Q: The target is the 2-oxoglutarate-dependent dioxygenase DAO from Brassicaceae.
Target sequence: MADLNEVIPTIDLKGVPDEKLNQQIREASERWGCFKVMNHGVSSSLLSEMKKTVTDLHERPHEVKIRNTDVILASGYKPRSELNPLYESFGLFDVASPQAINIFCDKLEASAEQREIMVKYGKVMDGLAKDLTRMLAKSYELADPDICKEWPSQFRISKYHFNPETVGKNGLIIHTDPGFLTIVHGDDNVGGLEAMLDHSSGTYYPINTSPNTLTVNLGDMAKIWSNGRLCNVKHRVQCKEAKMRITISTFLLIPMDEVVEPPSEFVDVEHPRLYKPISDGELRKIRLSNNMHDGESFQFITLK
Starting binder sequence: MTEKEQADLKIKQYMKDFEFFKGDIKEALKLYQKYVDDNDDDDDDDDDDAELKAKEKLIWKLHQLFNEKTEGVFPLG
All structures and binding effects here are computed estimates that still need testing at the bench. The first step is K10R/K69Q. On the binder's first helix, Lys10 hydrogen-bonds through its side chain to the backbone of the target's Thr69 and packs on Val71, with the like-charged Lys107 close by. Lys69, on the third helix, only grazes the target's Leu288. What do these swaps do?

A: They are predicted to be harmless: the variant ranks about level, and the parent sequence stays as it was. Arg10 is still near Lys107 but no longer shows the bond to Thr69 or the packing on Val71, while Gln69 grazes Leu288 as before. The contacts don't explain why that loss costs nothing.

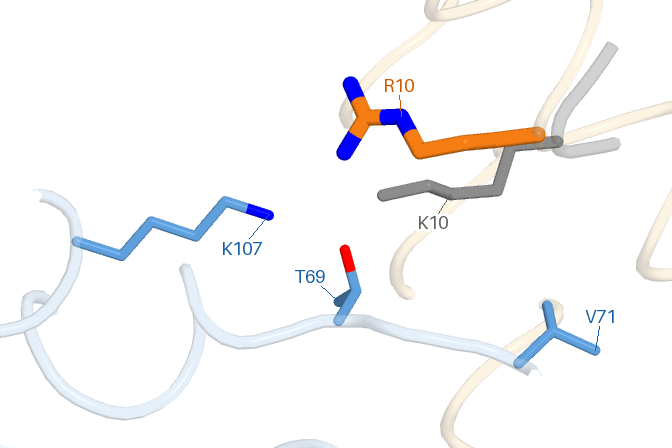
Close-up of K10R beside the target's Thr69, Val71 and Lys107, with the old side chain gray, the new one orange and the target's residues blue. Dashes in these pictures mark polar contacts in a single prediction; the description keeps to bonds found in a majority of the models.

Q: Next is F20W/K22L/E71V. Phe20 packs on the target's Gly281 from the first helix, where Lys22 hardly meets Leu288. Glu71, in the loop after the third helix, hydrogen-bonds to the target's Ser81 and Asn84 and packs on Leu83. How does the trio fare?

A: The modelled interface deteriorates badly, so all three are dropped. The variant has no reliable predicted placement, and its new contacts can't be read. One likely factor is that valine's side chain cannot hydrogen-bond as glutamate's does, though the trio was only tried together.

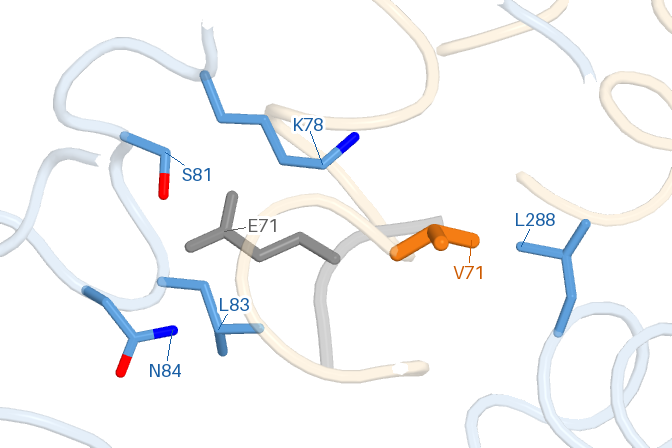
Close-up of E71V near the target's Lys78, Ser81, Leu83 and Asn84.

Q: What about I59Q/G77T? Ile59 packs on the target's Thr69 from the third helix. Gly77, the last residue, lightly touches a ring of target residues including Tyr87, Arg156, Tyr160 and Phe251.

A: This pair ranks lower, and the parent sequence is unchanged. Again the model gives no dependable position for the variant. Glutamine is polar where isoleucine is greasy, and threonine adds bulk at the tail; either could plausibly hurt.

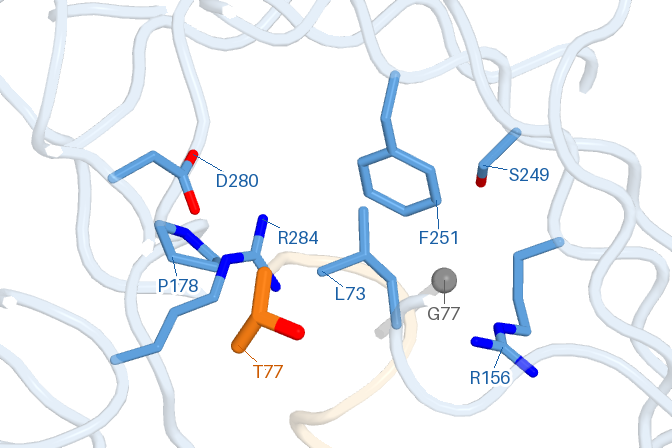
Close-up of G77T, laid onto the earlier design's pose, near the target's Arg156, Pro178, Ser249 and Phe251.

Q: The following step is K10R/F21Q/E71D. Lys10 and Glu71 have the contacts already described. Phe21, on the first helix, packs on the target's Met256, Arg284 and Leu288.

A: Together they are predicted to be strongly harmful, and none is kept. No trustworthy contacts emerge. K10R was harmless alongside K69Q, so suspicion falls more on the other two; glutamine lacks phenylalanine's greasy aromatic ring, which may matter beside Met256 and Leu288.

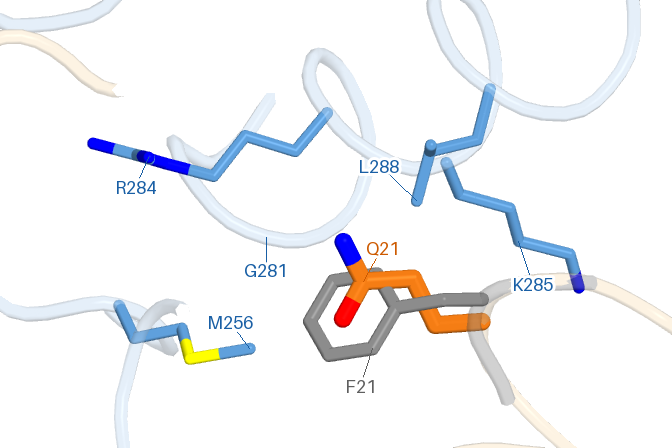
Close-up of F21Q, laid onto the earlier design's pose, near the target's Met256, Arg284 and Leu288.

Q: And K10F/F21Y? One swap replaces the lysine that bonds to Thr69's backbone; the other adds a hydroxyl to the ring that packs on the target's Met256, Arg284 and Leu288.

A: The variant ranks far lower, so the parent sequence stands. Its pose is too uncertain to show what either new residue touches. Phenylalanine has neither lysine's charge nor its hydrogen-bonding ability, a possible cause, but a tentative one: Arg10 also lost the bond to Thr69, at no predicted cost.

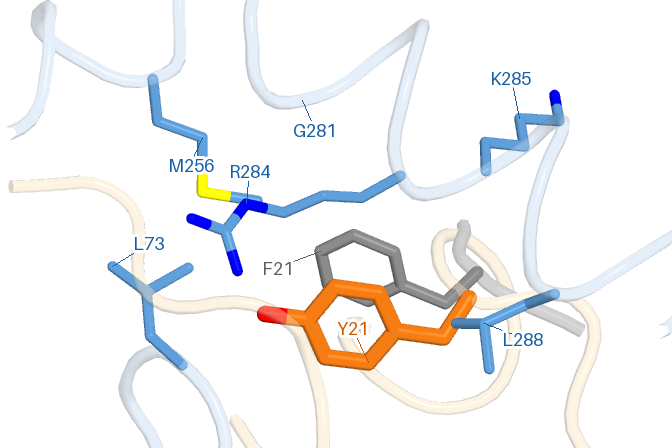
Close-up of F21Y, laid onto the earlier design's pose, near the target's Met256, Arg284, Lys285 and Leu288.

Q: Now Q13K/Y14F/F21L, all on the first helix. Gln13 packs on the target's Val71. Tyr14 does too, and its side chain hydrogen-bonds to the backbone of Asp70. Phe21 is the same ring as before.

A: A large deterioration is predicted, and the three are set aside. The new contacts are not resolved. Phe14 keeps the ring but lacks the hydroxyl that bonded to Asp70, which may contribute; the step cannot separate it from its companions.

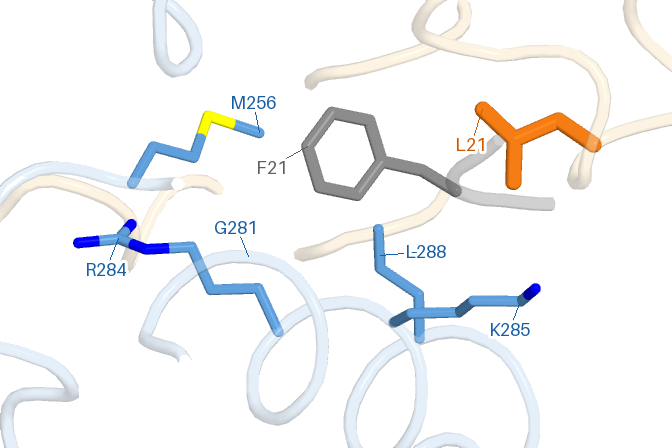
Close-up of F21L, laid onto the earlier design's pose, near the target's Met256, Arg284 and Leu288.

Q: T70Q/P75F/G77Y comes next. Thr70 ends the third helix and packs on the target's Leu288. In the tail, Pro75 packs on Pro178 and Phe251, and Gly77 makes its light contacts.

A: The modelled interface gets worse, and the parent sequence carries on unaltered. Nothing definite can be said of the new contacts. The likeliest reason is size: two large aromatic rings enter a tail that had held a proline and a glycine.

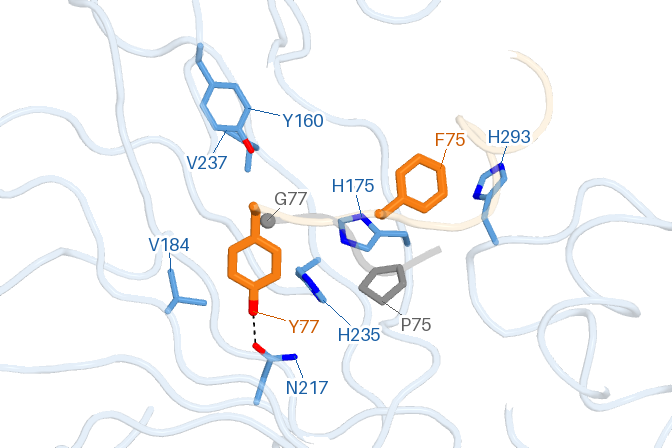
Close-up of P75F and G77Y near the target's Tyr160, His175, Val184 and His235.

Q: How about F20L/F21E/I59T? The two phenylalanines pack on the target's Gly281 and on Met256, Arg284 and Leu288, respectively. Ile59 packs on Thr69.

A: It ranks far lower, and no swap is retained. The prediction does not settle on a binding pose. Glu21 could in principle attract Arg284, but it puts a charge where a greasy ring met Met256 and Leu288, a plausible penalty.

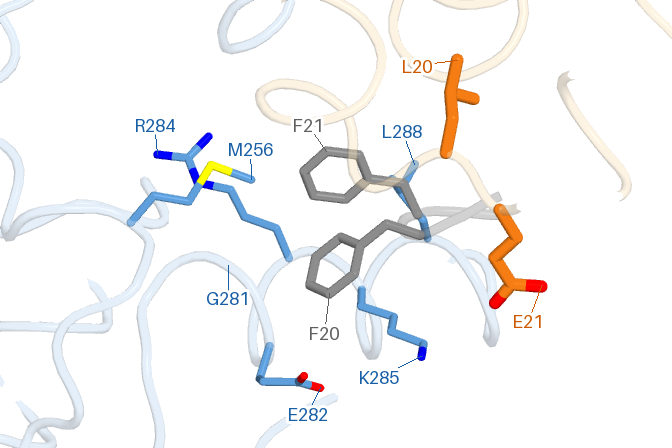
Close-up of F20L and F21E, laid onto the earlier design's pose, near the target's Met256, Gly281, Arg284 and Leu288.

Q: Then F21M/V73F/L76R. Val73, in the loop, makes a backbone hydrogen bond to the target's Arg287 and packs on Arg287 and Leu288. Leu76 packs on Leu172, and Phe21 is as before.

A: These swaps are predicted to be harmful as a set, so they go no further. The variant's contacts remain unclear. Arg76 places a long, charged side chain where leucine packed on a greasy neighbor, which may be part of the trouble.

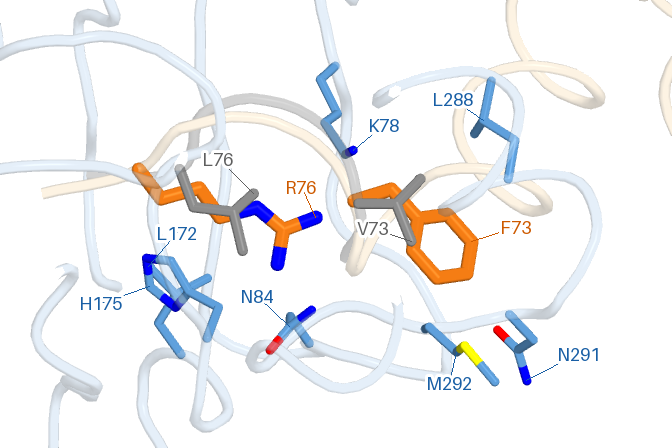
Close-up of V73F and L76R near the target's Leu172, His175, Leu288 and Asn291.

Q: The next step is F21H/F66M. Phe21 still packs on the target's Met256, Arg284 and Leu288, and Phe66, on the third helix, packs on Ala74.

A: The modelled interface improves, and both swaps join the parent sequence. His21 packs on Leu288 alone, and Met66 has no steady contact. Elsewhere, the binder's Gln64 gains packing on the target's Pro79 and Pro75 on His175, while Pro75 loses Phe251 and Phe74 loses Ala74. This exchange doesn't clearly account for the gain.

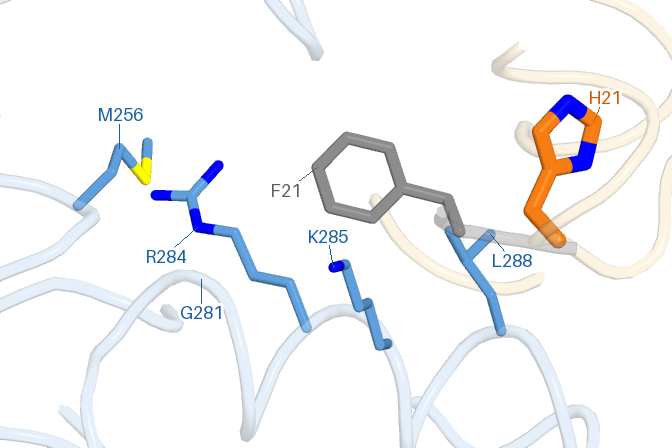
Close-up of F21H near the target's Met256, Arg284, Lys285 and Leu288.

Q: On that new parent sequence, what does E71K/P75Y/G77A do? Glu71 hydrogen-bonds to the target's Ser81 and Asn84, including Asn84's backbone. Pro75 now packs on Leu172, Ile173 and His175, and Gly77 makes a backbone hydrogen bond to Tyr160.

A: The variant ranks lower, leaving the parent sequence with His21 and Met66. Its new contacts can't be assigned. Lysine reverses glutamate's charge and cannot copy its bonding, one probable problem among three simultaneous changes.

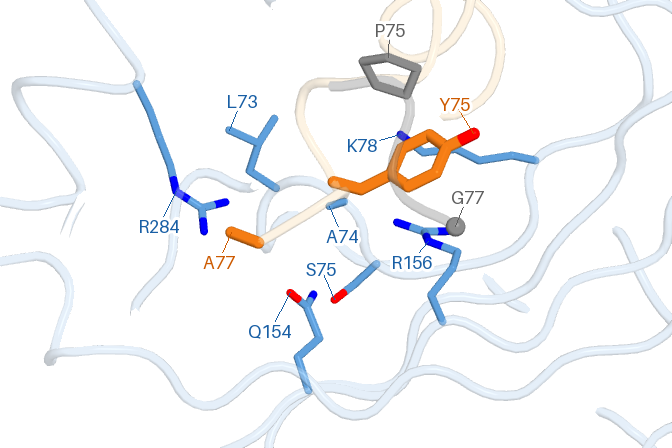
Close-up of P75Y and G77A, laid onto the earlier design's pose, near the target's Leu73, Ala74, Lys78 and Arg156.

Q: Consider H21Y/K22F/P75L. His21 packs on the target's Leu288, Lys22 has no steady contact, and Pro75 packs on Leu172, Ile173 and His175.

A: This set is predicted to be very helpful, and all three swaps are carried forward. Tyr21 packs on the target's Leu73, Lys285 and Leu288 and makes a backbone hydrogen bond to Ser289. Phe22 packs on Leu288, while Leu75 keeps proline's packing and adds a backbone bond to His175. More aromatic surface around Leu288 is a reasonable explanation, though the swaps were not separated.

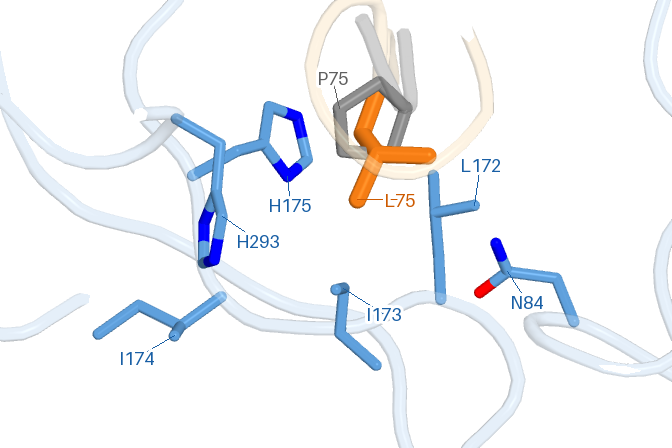
Close-up of P75L near the target's Leu172, Ile173 and His175.

Q: From there, F20I/H63L/K69E is tried. Phe20 now packs on the target's Lys285. His63, on the third helix, packs on Thr69 and Gly76, and its side chain hydrogen-bonds to the backbone of Tyr77. Lys69 merely brushes Leu288.

A: The modelled interface deteriorates sharply, and the parent sequence is untouched. No reliable replacement contacts appear. Leucine cannot make histidine's side-chain bond to Tyr77, which probably counts against it, but the other swaps may share the blame.

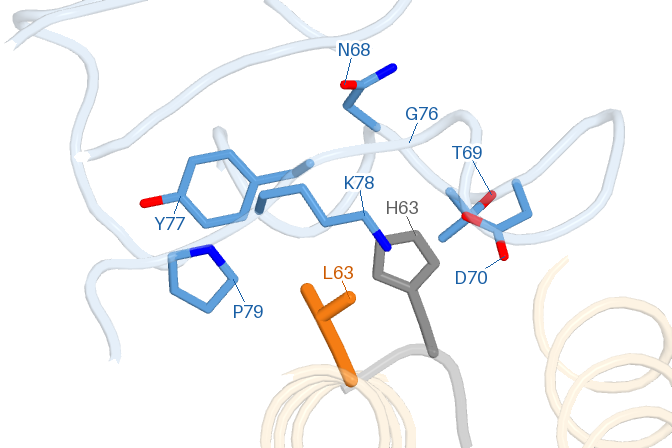
Close-up of H63L near the target's Thr69, Gly76, Tyr77 and Pro79.

Q: What of E71D/F74L/L76G, all in the tail loop? Glu71 forms a salt bridge with the target's Lys78, hydrogen-bonds to Ser81 and Asn84, and packs on Leu83 and Asn84. Phe74 packs on Leu73, Ala74, Arg284 and Leu288. Leu76 makes a backbone hydrogen bond to Tyr87 and packs on Phe251.

A: The variant ranks higher, and all three swaps are adopted. Asp71 keeps the salt bridge and both hydrogen bonds, as its matching charge would suggest. Leu74 packs only on Leu73, and Gly76 has just light contacts, so the contacts alone don't explain the improvement.

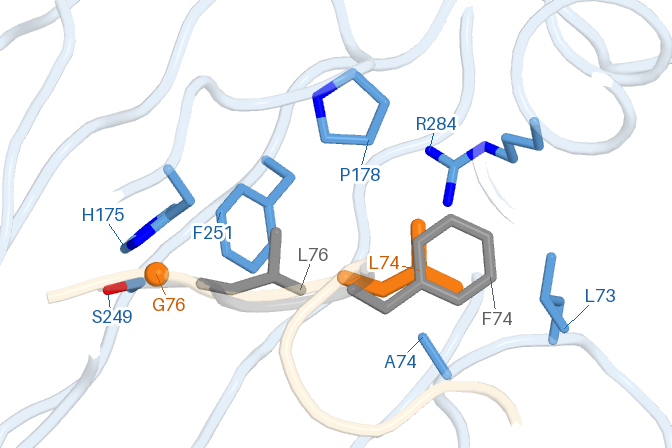
Close-up of F74L and L76G near the target's Leu73, Ala74, Phe251 and Arg284.

Q: Which sequence is the overall best?

A: The last parent sequence, which carries F21Y, K22F, F66M, E71D, F74L, P75L and L76G relative to the start. It ranks far higher than the starting design, with a confidently predicted interface.
Final binder sequence: MTEKEQADLKIKQYMKDFEFYFGDIKEALKLYQKYVDDNDDDDDDDDDDAELKAKEKLIWKLHQLMNEKTDGVLLGG

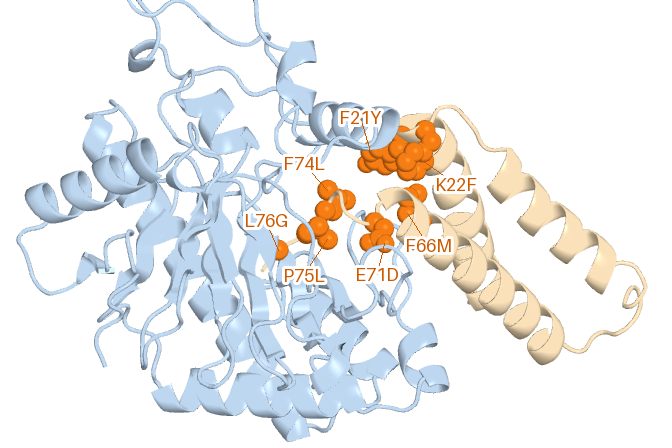
The whole final complex, with the target pale blue, the binder pale orange and the side chains that differ from the start shown as orange spheres.

Q: What, then, does this target want from a binder?

A: The predictions favor three cooperating regions. On the first helix, Tyr14 offers a ring for the target's Val71 and a hydroxyl for Asp70's backbone. Positions 21 and 22 seem to suit aromatic residues around Leu288. That is tentative: F21Y appears in both a losing and a winning set, and His21 also served. Glutamine, glutamate, leucine and methionine at 21 appear only in losing sets.

On the third helix, greasy Ile59 and hydrogen-bonding His63 look worth keeping near Thr69 and Tyr77. Trp60, which packs on the target's Ile66, Thr69, Tyr77 and Pro79, and Asn67, which bonds to Tyr77's backbone, were never varied, so their importance is only inferred.

In the tail, position 71 favors a negative charge facing Lys78, Ser81 and Asn84; valine and lysine fared poorly in company. Val73 pairs a compact side chain with a backbone bond to Arg287. Leucine suits position 75 better than the large rings tried there, and glycine is accepted at 76, where arginine was in a losing set. Gly77 is best left alone: alanine, threonine and tyrosine all came in losing sets. Since nearly every step combined swaps, these are leanings to test one at a time, not settled rules.